Target, an archaeal peptidase A2 domain-containing protein: MILIDVNLWNEVKKEYELFEALVDTGSSYCVIEKSIADALGLDANGILHLWQMGEPLNVPLTGLRCRYRKKEYAVDGLIVEIRGSYKRPMLSEEECTRPESPHPLTNRVIIGKTFLDKLSKEEYTKLFER

Starting minibinder: SEKEEFERVKEAYIYALSKVDDEDLKDVAKKLLKLIRKLEKLKSFFSKKDRKLIKNAVKILEKNINDPKELNKIIDDNLYPVQDAIRAQ

The site spans the target's strands and loops. The binder's helix 1 meets target Asp5 and Leu18, and the following loop reaches Arg67 and Lys70. Helix 4 lies against target Arg69, Lys70, Asp5 and Glu20, and both it and helix 3 touch Arg130.

All structures and binding effects here are computed; none is measured. Each mutant edits the template, the best binder so far, and is compared with it.

## Mutant 1

Q: Is complex formation predicted to be favoured or disfavoured by A12K?

A: Favoured. Neither alanine nor lysine at this helix 1 position keeps steady contact with the target, so the contacts do not explain the gain. A12K enters the template.

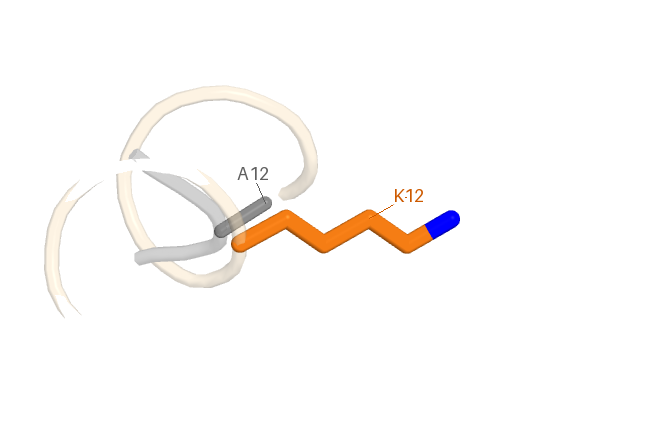
A12K, with no target residue close enough to draw; close-ups show old side chains gray, new ones orange and target residues blue. Here and below, any dashes link polar atoms that lie close in one sampled model; a bond that most other predictions lack is treated as absent in the text.

## Mutant 2

Q: Would Q83L be a stronger or a weaker candidate for binding?

A: Much weaker, the prediction suggests. In helix 4, Gln83 grazes target Asp5 and Arg69; with leucine, the binder cannot be reliably placed. A nonpolar side chain may sit poorly beside these charges.

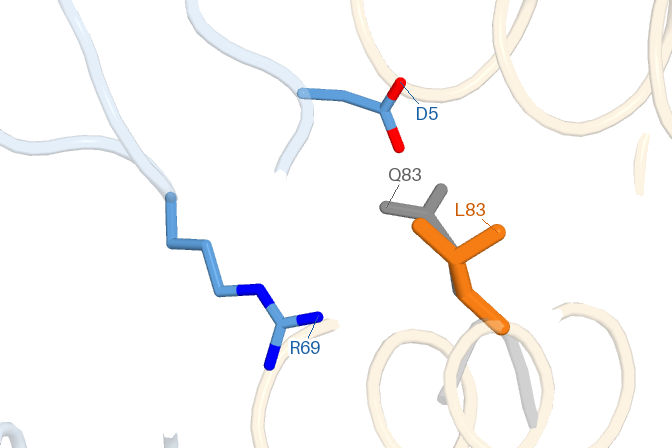
Q83L laid onto the earlier pose, with target Asp5 and Arg69.

## Mutant 3

Q: Would E11R+A16V+D22M make the binder better?

A: Probably, yes. Positions 11 and 16 in helix 1 have no steady target contact before or after. In the loop, Asp22's salt bridge to target Arg67 gives way to Met22 packing against target Asn7, Tyr16 and Arg67. The binder's Ser18 and Lys19 gain hydrogen bonds to target Asn7, while Asp21 loses its packing on Arg67. Flexible methionine plausibly fits this patch, though its share is not isolated. All three edits enter the template.

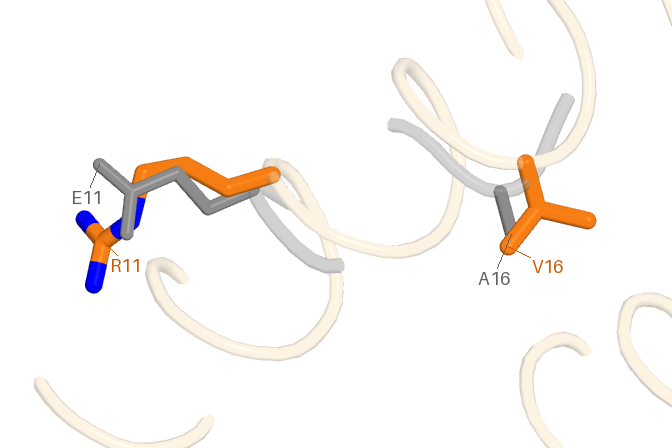
E11R+A16V, with no target residue close enough to draw.

## Mutant 4

Q: What's the predicted binding verdict on D50N+N72F?

A: Indifferent: no real change. Helix 3 loses Asp50's salt bridge to target Arg130. In helix 4, Phe72 keeps the backbone hydrogen bond to target Lys70 and replaces the side-chain one with packing. Either both edits matter little or they cancel. The template stays.

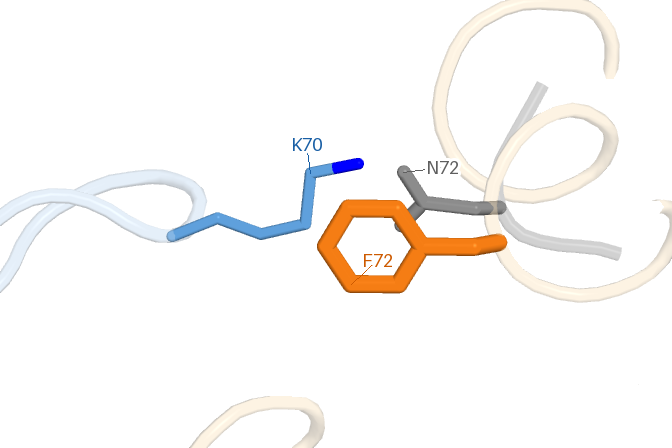
N72F beside target Lys70.

## Mutant 5

Q: Does the prediction favour or disfavour complex formation with D21Y+Q83N?

A: It disfavours it. Tyr21 still rests on target Lys70 but lacks aspartate's salt bridge to Arg67. Position 83 shifts its faint contact from target Arg69 to Asp5. The binder's Val20 and Asn72 also lose their hold on target Lys70, so the damage may spread beyond the missing charge.

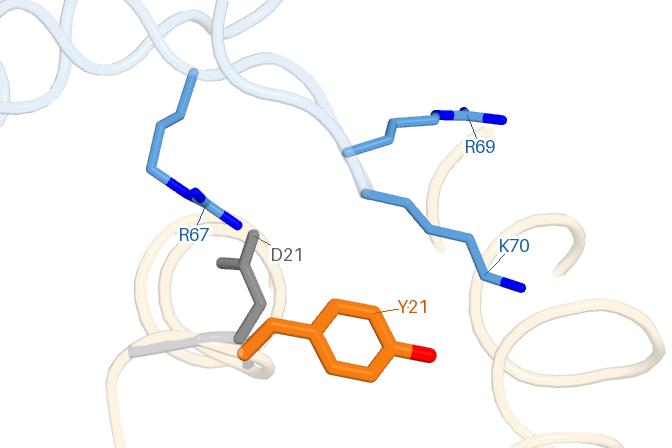
D21Y, with the old binder laid onto the new pose, near target Arg67, Arg69 and Lys70.

## Mutant 6

Q: Is Y15I+R87K expected to bind more strongly or more weakly?

A: More weakly, it seems. Ile15 packs against target Leu18 as tyrosine does. Arg87 in helix 4 pairs with both target Asp5 and Glu20, whereas Lys87 keeps only Asp5; arginine's broad charged group may span them better. The binder's Ile75 gains packing on target Lys70, but Lys19 loses hydrogen bonds to target Asn7 and Tyr16.

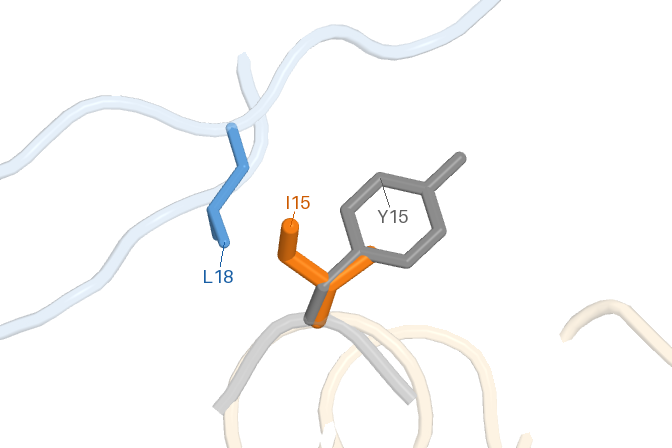
Y15I beside target Leu18.

## Mutant 7

Q: Would I75Q improve the binder?

A: Probably not; it looks worse. Ile75 in helix 4 only brushes target Lys70. Gln75 packs against it, as Asp76 now does, but the binder's Val20 and Asp21 lose that contact. The longer side chain may gain its place at the loop's expense.

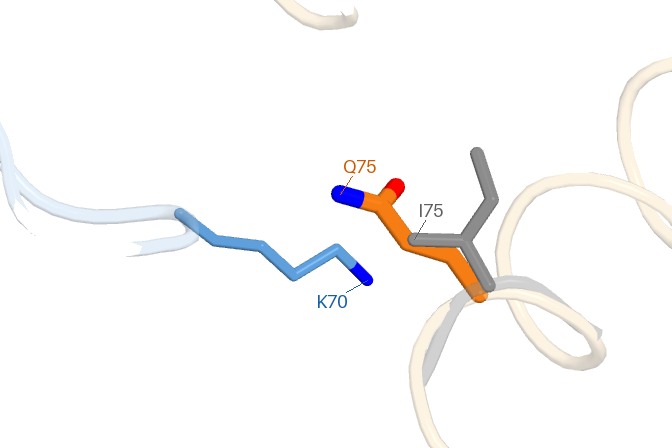
I75Q, with the old binder laid onto the new pose, near target Lys70.

## Mutant 8

Q: What's the verdict on N72D+I75V?

A: Favourable: stronger predicted binding. Asp72 keeps the backbone hydrogen bond to target Lys70 and turns the side-chain one into a salt bridge. Val75, like isoleucine, merely skims that lysine. Adding charge without changing reach is the likely benefit, although the edits are not separated. Both enter the template.

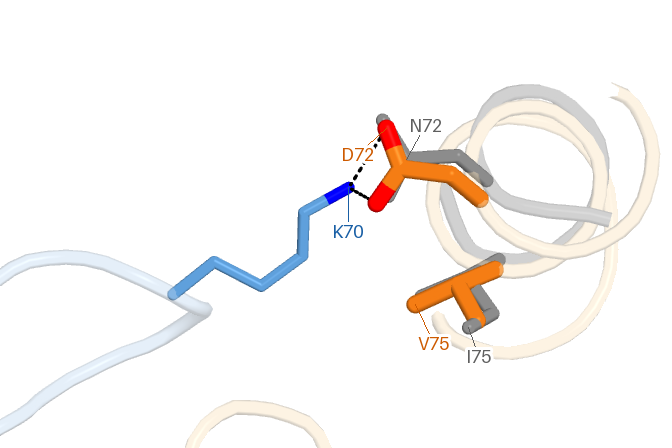
N72D+I75V beside target Lys70.

## Mutant 9

Q: Is the modelled complex favoured or disfavoured by E7K+D72E+D84L?

A: Strongly disfavoured. Lys7 in helix 1 removes a like-charge encounter with target Glu100, along with the packing there. Glu72 loses both bonds to target Lys70, and Leu84 in helix 4 trades a salt bridge with target Arg69 for packing on Arg130. The binder's Arg87 gains a hydrogen bond to target Leu3's backbone, while Lys19 and Met22 stop packing on Asn7. The lost salt bridges probably outweigh any relief from repulsion.

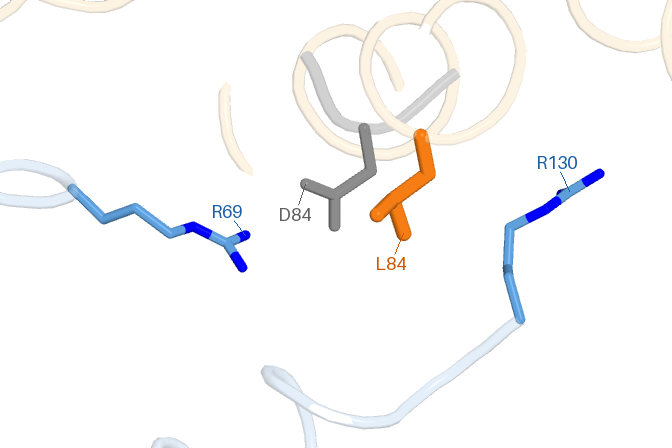
D84L with target Arg69 and Arg130.

## Mutant 10

Q: Would E2D+Q83H be a stronger or a weaker candidate?

A: Neither; its predicted binding seems equivalent. Position 2 stays clear of the target. His83 hydrogen-bonds to target Asp5 and Arg69, where glutamine only grazes Arg69. The new bonds may simply replace bonds to water. The template stays.

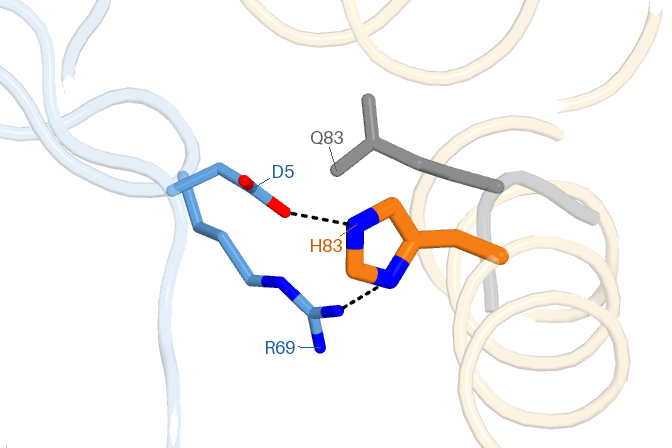
Q83H with target Asp5 and Arg69.

## Mutant 11

Q: Would K19I+A85F+R87M make a better binder?

A: Probably not; it looks far worse. Ile19 loses lysine's contacts with target Asn7 and Tyr16. Met87 abandons the salt bridges to target Asp5 and Glu20 for packing on Leu3 and Ile4, and Phe85 presses on target Arg130, which alanine only skims. The binder's Ser18 and Met22 also lose contacts. Nonpolar packing appears a poor substitute for these polar links.

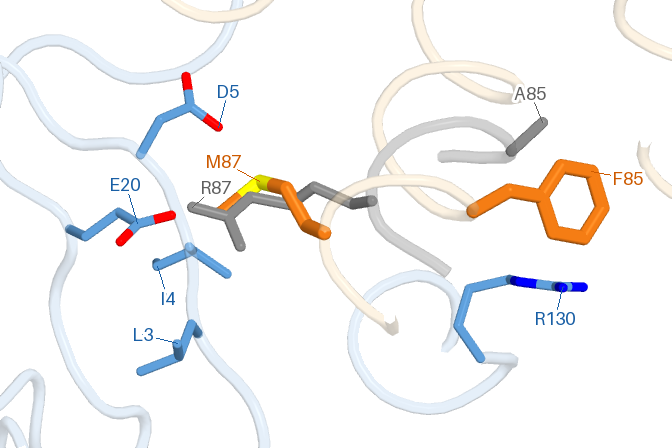
R87M+A85F with target Leu3, Ile4, Asp5, Glu20 and Arg130.

## Mutant 12

Q: What's the predicted verdict on D72Q+V75D+D84K?

A: Very unfavourable: much weaker binding. Gln72 keeps only the backbone bond to target Lys70, which Asp75, like valine, hardly reaches. Lys84 leaves target Arg69 for Arg130 and the backbone of Glu129. The binder's Asp76 switches its salt bridge from target Lys70 to Arg69. Helix 4 thus loses its ion pairs with Lys70, a likely cost.

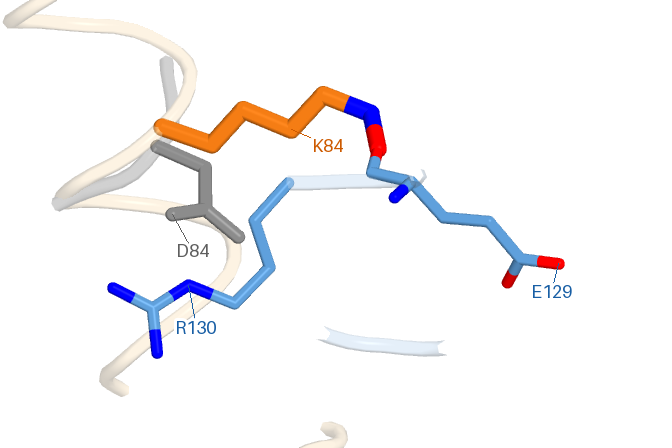
D84K, with the old binder laid onto the new pose, near target Glu129 and Arg130.

## Mutant 13

Q: Is complex formation expected to be favoured or disfavoured by M22F+D76W+A88Y?

A: Heavily disfavoured. Phe22 keeps target Tyr16 and Arg67 but loses Asn7. Trp76 packs against target Arg69 and Lys70 without aspartate's salt bridge, and Tyr88 leans more fully on target Arg130. The binder's Asp21 and Arg87 gain contacts, but Ser18 and Lys19 loosen from target Asn7, and Asp72 loses its backbone bond. The bulky rings may disturb the polar fit.

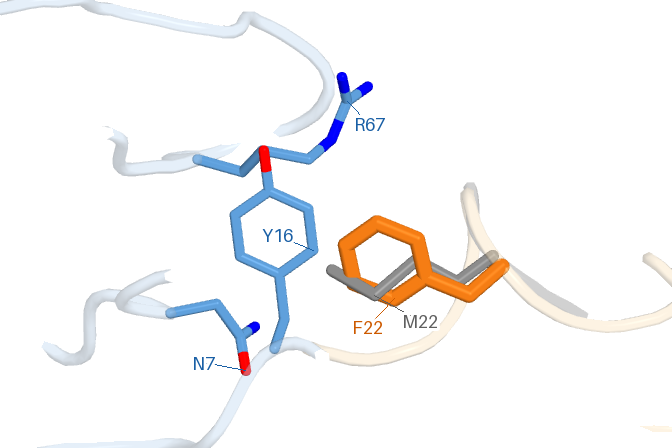
M22F, with the old binder laid onto the new pose, near target Asn7, Tyr16 and Arg67.

## Mutant 14

Q: Would K3H be a stronger or a weaker candidate?

A: Neither; it seems equivalent in predicted binding. Position 3, early in helix 1, has no lasting target contact with either residue. The template stays.

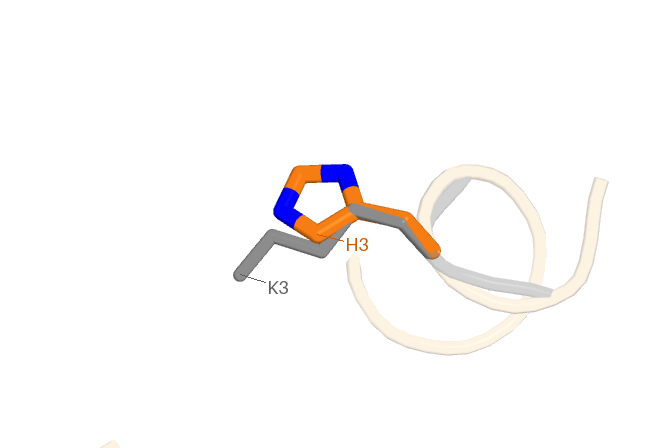
K3H, with the old binder laid onto the new pose and no target residue close enough to draw.

## Mutant 15

Q: Would K3R+D21L+I60V make the binder better?

A: Probably not; it looks much worse. Positions 3 and 60, the latter in helix 3, remain off the interface. Leu21 keeps the packing on target Lys70 but loses the salt bridge to Arg67, and the binder's Lys19 stops packing on target Asn7. As with tyrosine at 21, the missing charge is the main suspect.

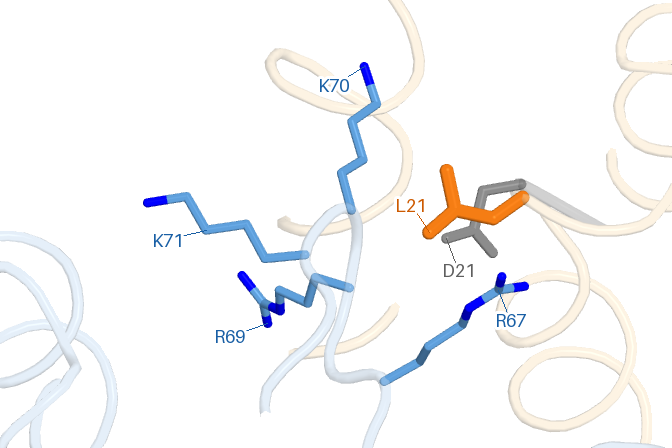
D21L, with the old binder laid onto the new pose, near target Arg67, Arg69, Lys70 and Lys71.

## Mutant 16

Q: What's the binding verdict on D76E?

A: Unfavourable: weaker predicted binding. Glu76 retains aspartate's salt bridge to target Lys70 but not its packing, and the binder's Asp72 loses its backbone bond to that lysine. The charge is the same, so the extra length probably spoils the geometry.

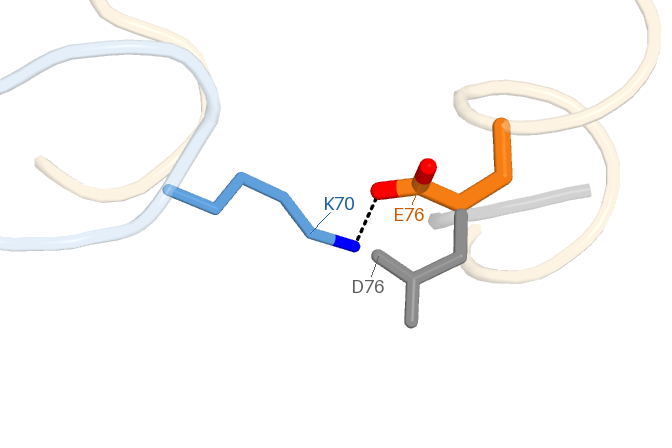
D76E beside target Lys70.

## Mutant 17

Q: Does the prediction favour or disfavour complex formation with S18K+A88V?

A: It strongly disfavours it. In the template, Ser18 hydrogen-bonds to target Asn7 and nestles against Leu18, while Ala88 grazes target Arg130. The mutant has no trustworthy docked arrangement. Lysine may be too large for serine's space, though valine could contribute.

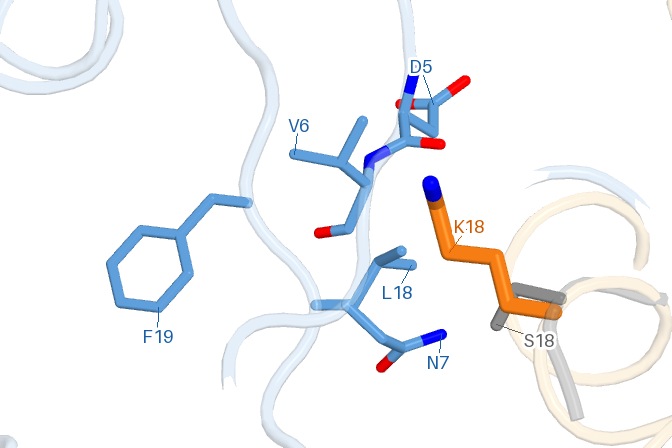
S18K laid onto the earlier pose, with target Asp5, Val6, Asn7, Leu18 and Phe19.

## Mutant 18

Q: Is E7R+V16S+M22D expected to bind more strongly or more weakly?

A: Far more weakly, it seems. Arg7 loses glutamate's contact with target Glu100, and position 16 still has no steady contact. Asp22 restores the salt bridge to target Arg67, and Asp21 packs there again. However, methionine's packing disappears, as do the hydrogen bonds from the binder's Ser18 and Lys19 to target Asn7. This mirrors mutant 3, suggesting that Met22 supports those bonds.

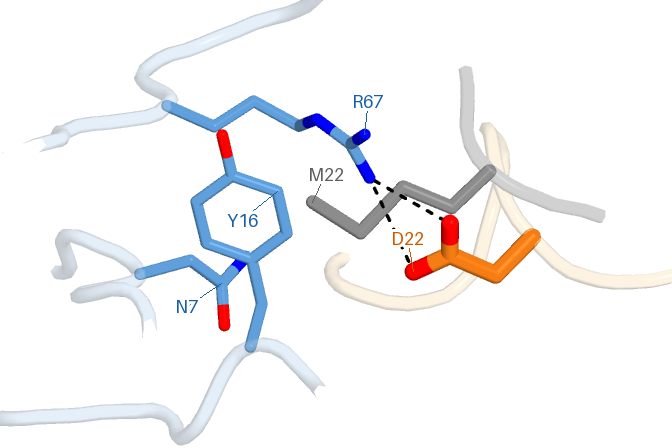
M22D with target Asn7, Tyr16 and Arg67.

## Mutant 19

Q: Would V75E+Y80E improve the binder?

A: Probably not; it looks far worse. The template's Val75 skims target Lys70, and Tyr80 in helix 4 lies against target Arg69 and Lys70. With two glutamates, no dependable binding position emerges. Opposite charge may not replace a ring resting on these long side chains, though either edit could be responsible.

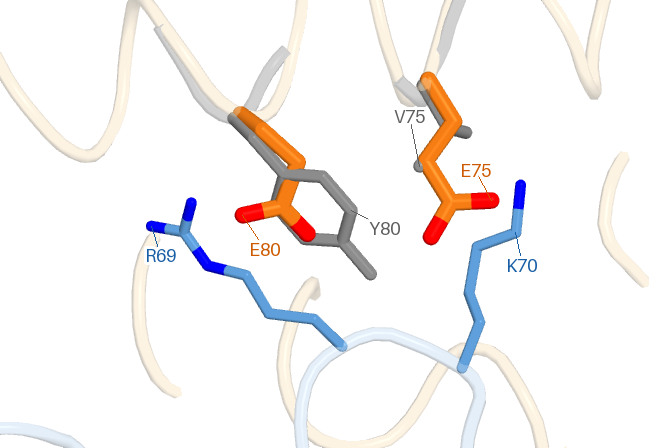
Y80E+V75E laid onto the earlier pose, with target Arg69 and Lys70.

## What the target wants

The best design is mutant 8, carrying E11R+A12K+A16V+D22M+N72D+I75V. It is predicted to bind far better than the start, with a confidently modelled interface.

Its sequence: SEKEEFERVKRKYIYVLSKVDMEDLKDVAKKLLKLIRKLEKLKSFFSKKDRKLIKNAVKILEKNINDPKELDKIVDDNLYPVQDAIRAQ

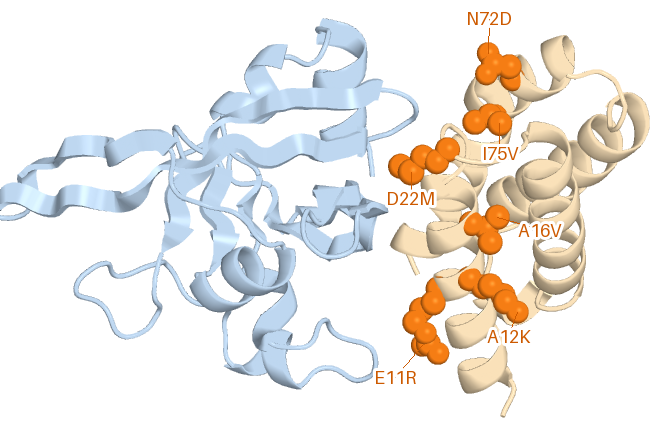
The final complex, with the target pale blue, the binder pale orange and side chains that differ from the start as orange spheres.

The predictions favour short acids facing the target's basic patch: binder Asp21 for Arg67, Asp72 and Asp76 for Lys70, and Asp84 for Arg69. They favour the binder's Tyr80 ring on that patch, and its Arg87 spanning target Asp5 and Glu20. Around target Asn7, they favour a small Ser18, a hydrogen-bonding Lys19 and a flexible, nonpolar Met22. The binder's Ile14, Tyr15 and Val20 supply further packing.

The clearest things to avoid, each tested alone, are leucine at binder position 83, glutamine at 75 and glutamate at 76. Other preferences rest on combined edits and are less certain. Across those, the predictions generally discourage stripping charge from positions 21, 84 and 87, or adding bulk at the expense of the bonds to target Asn7 and Lys70.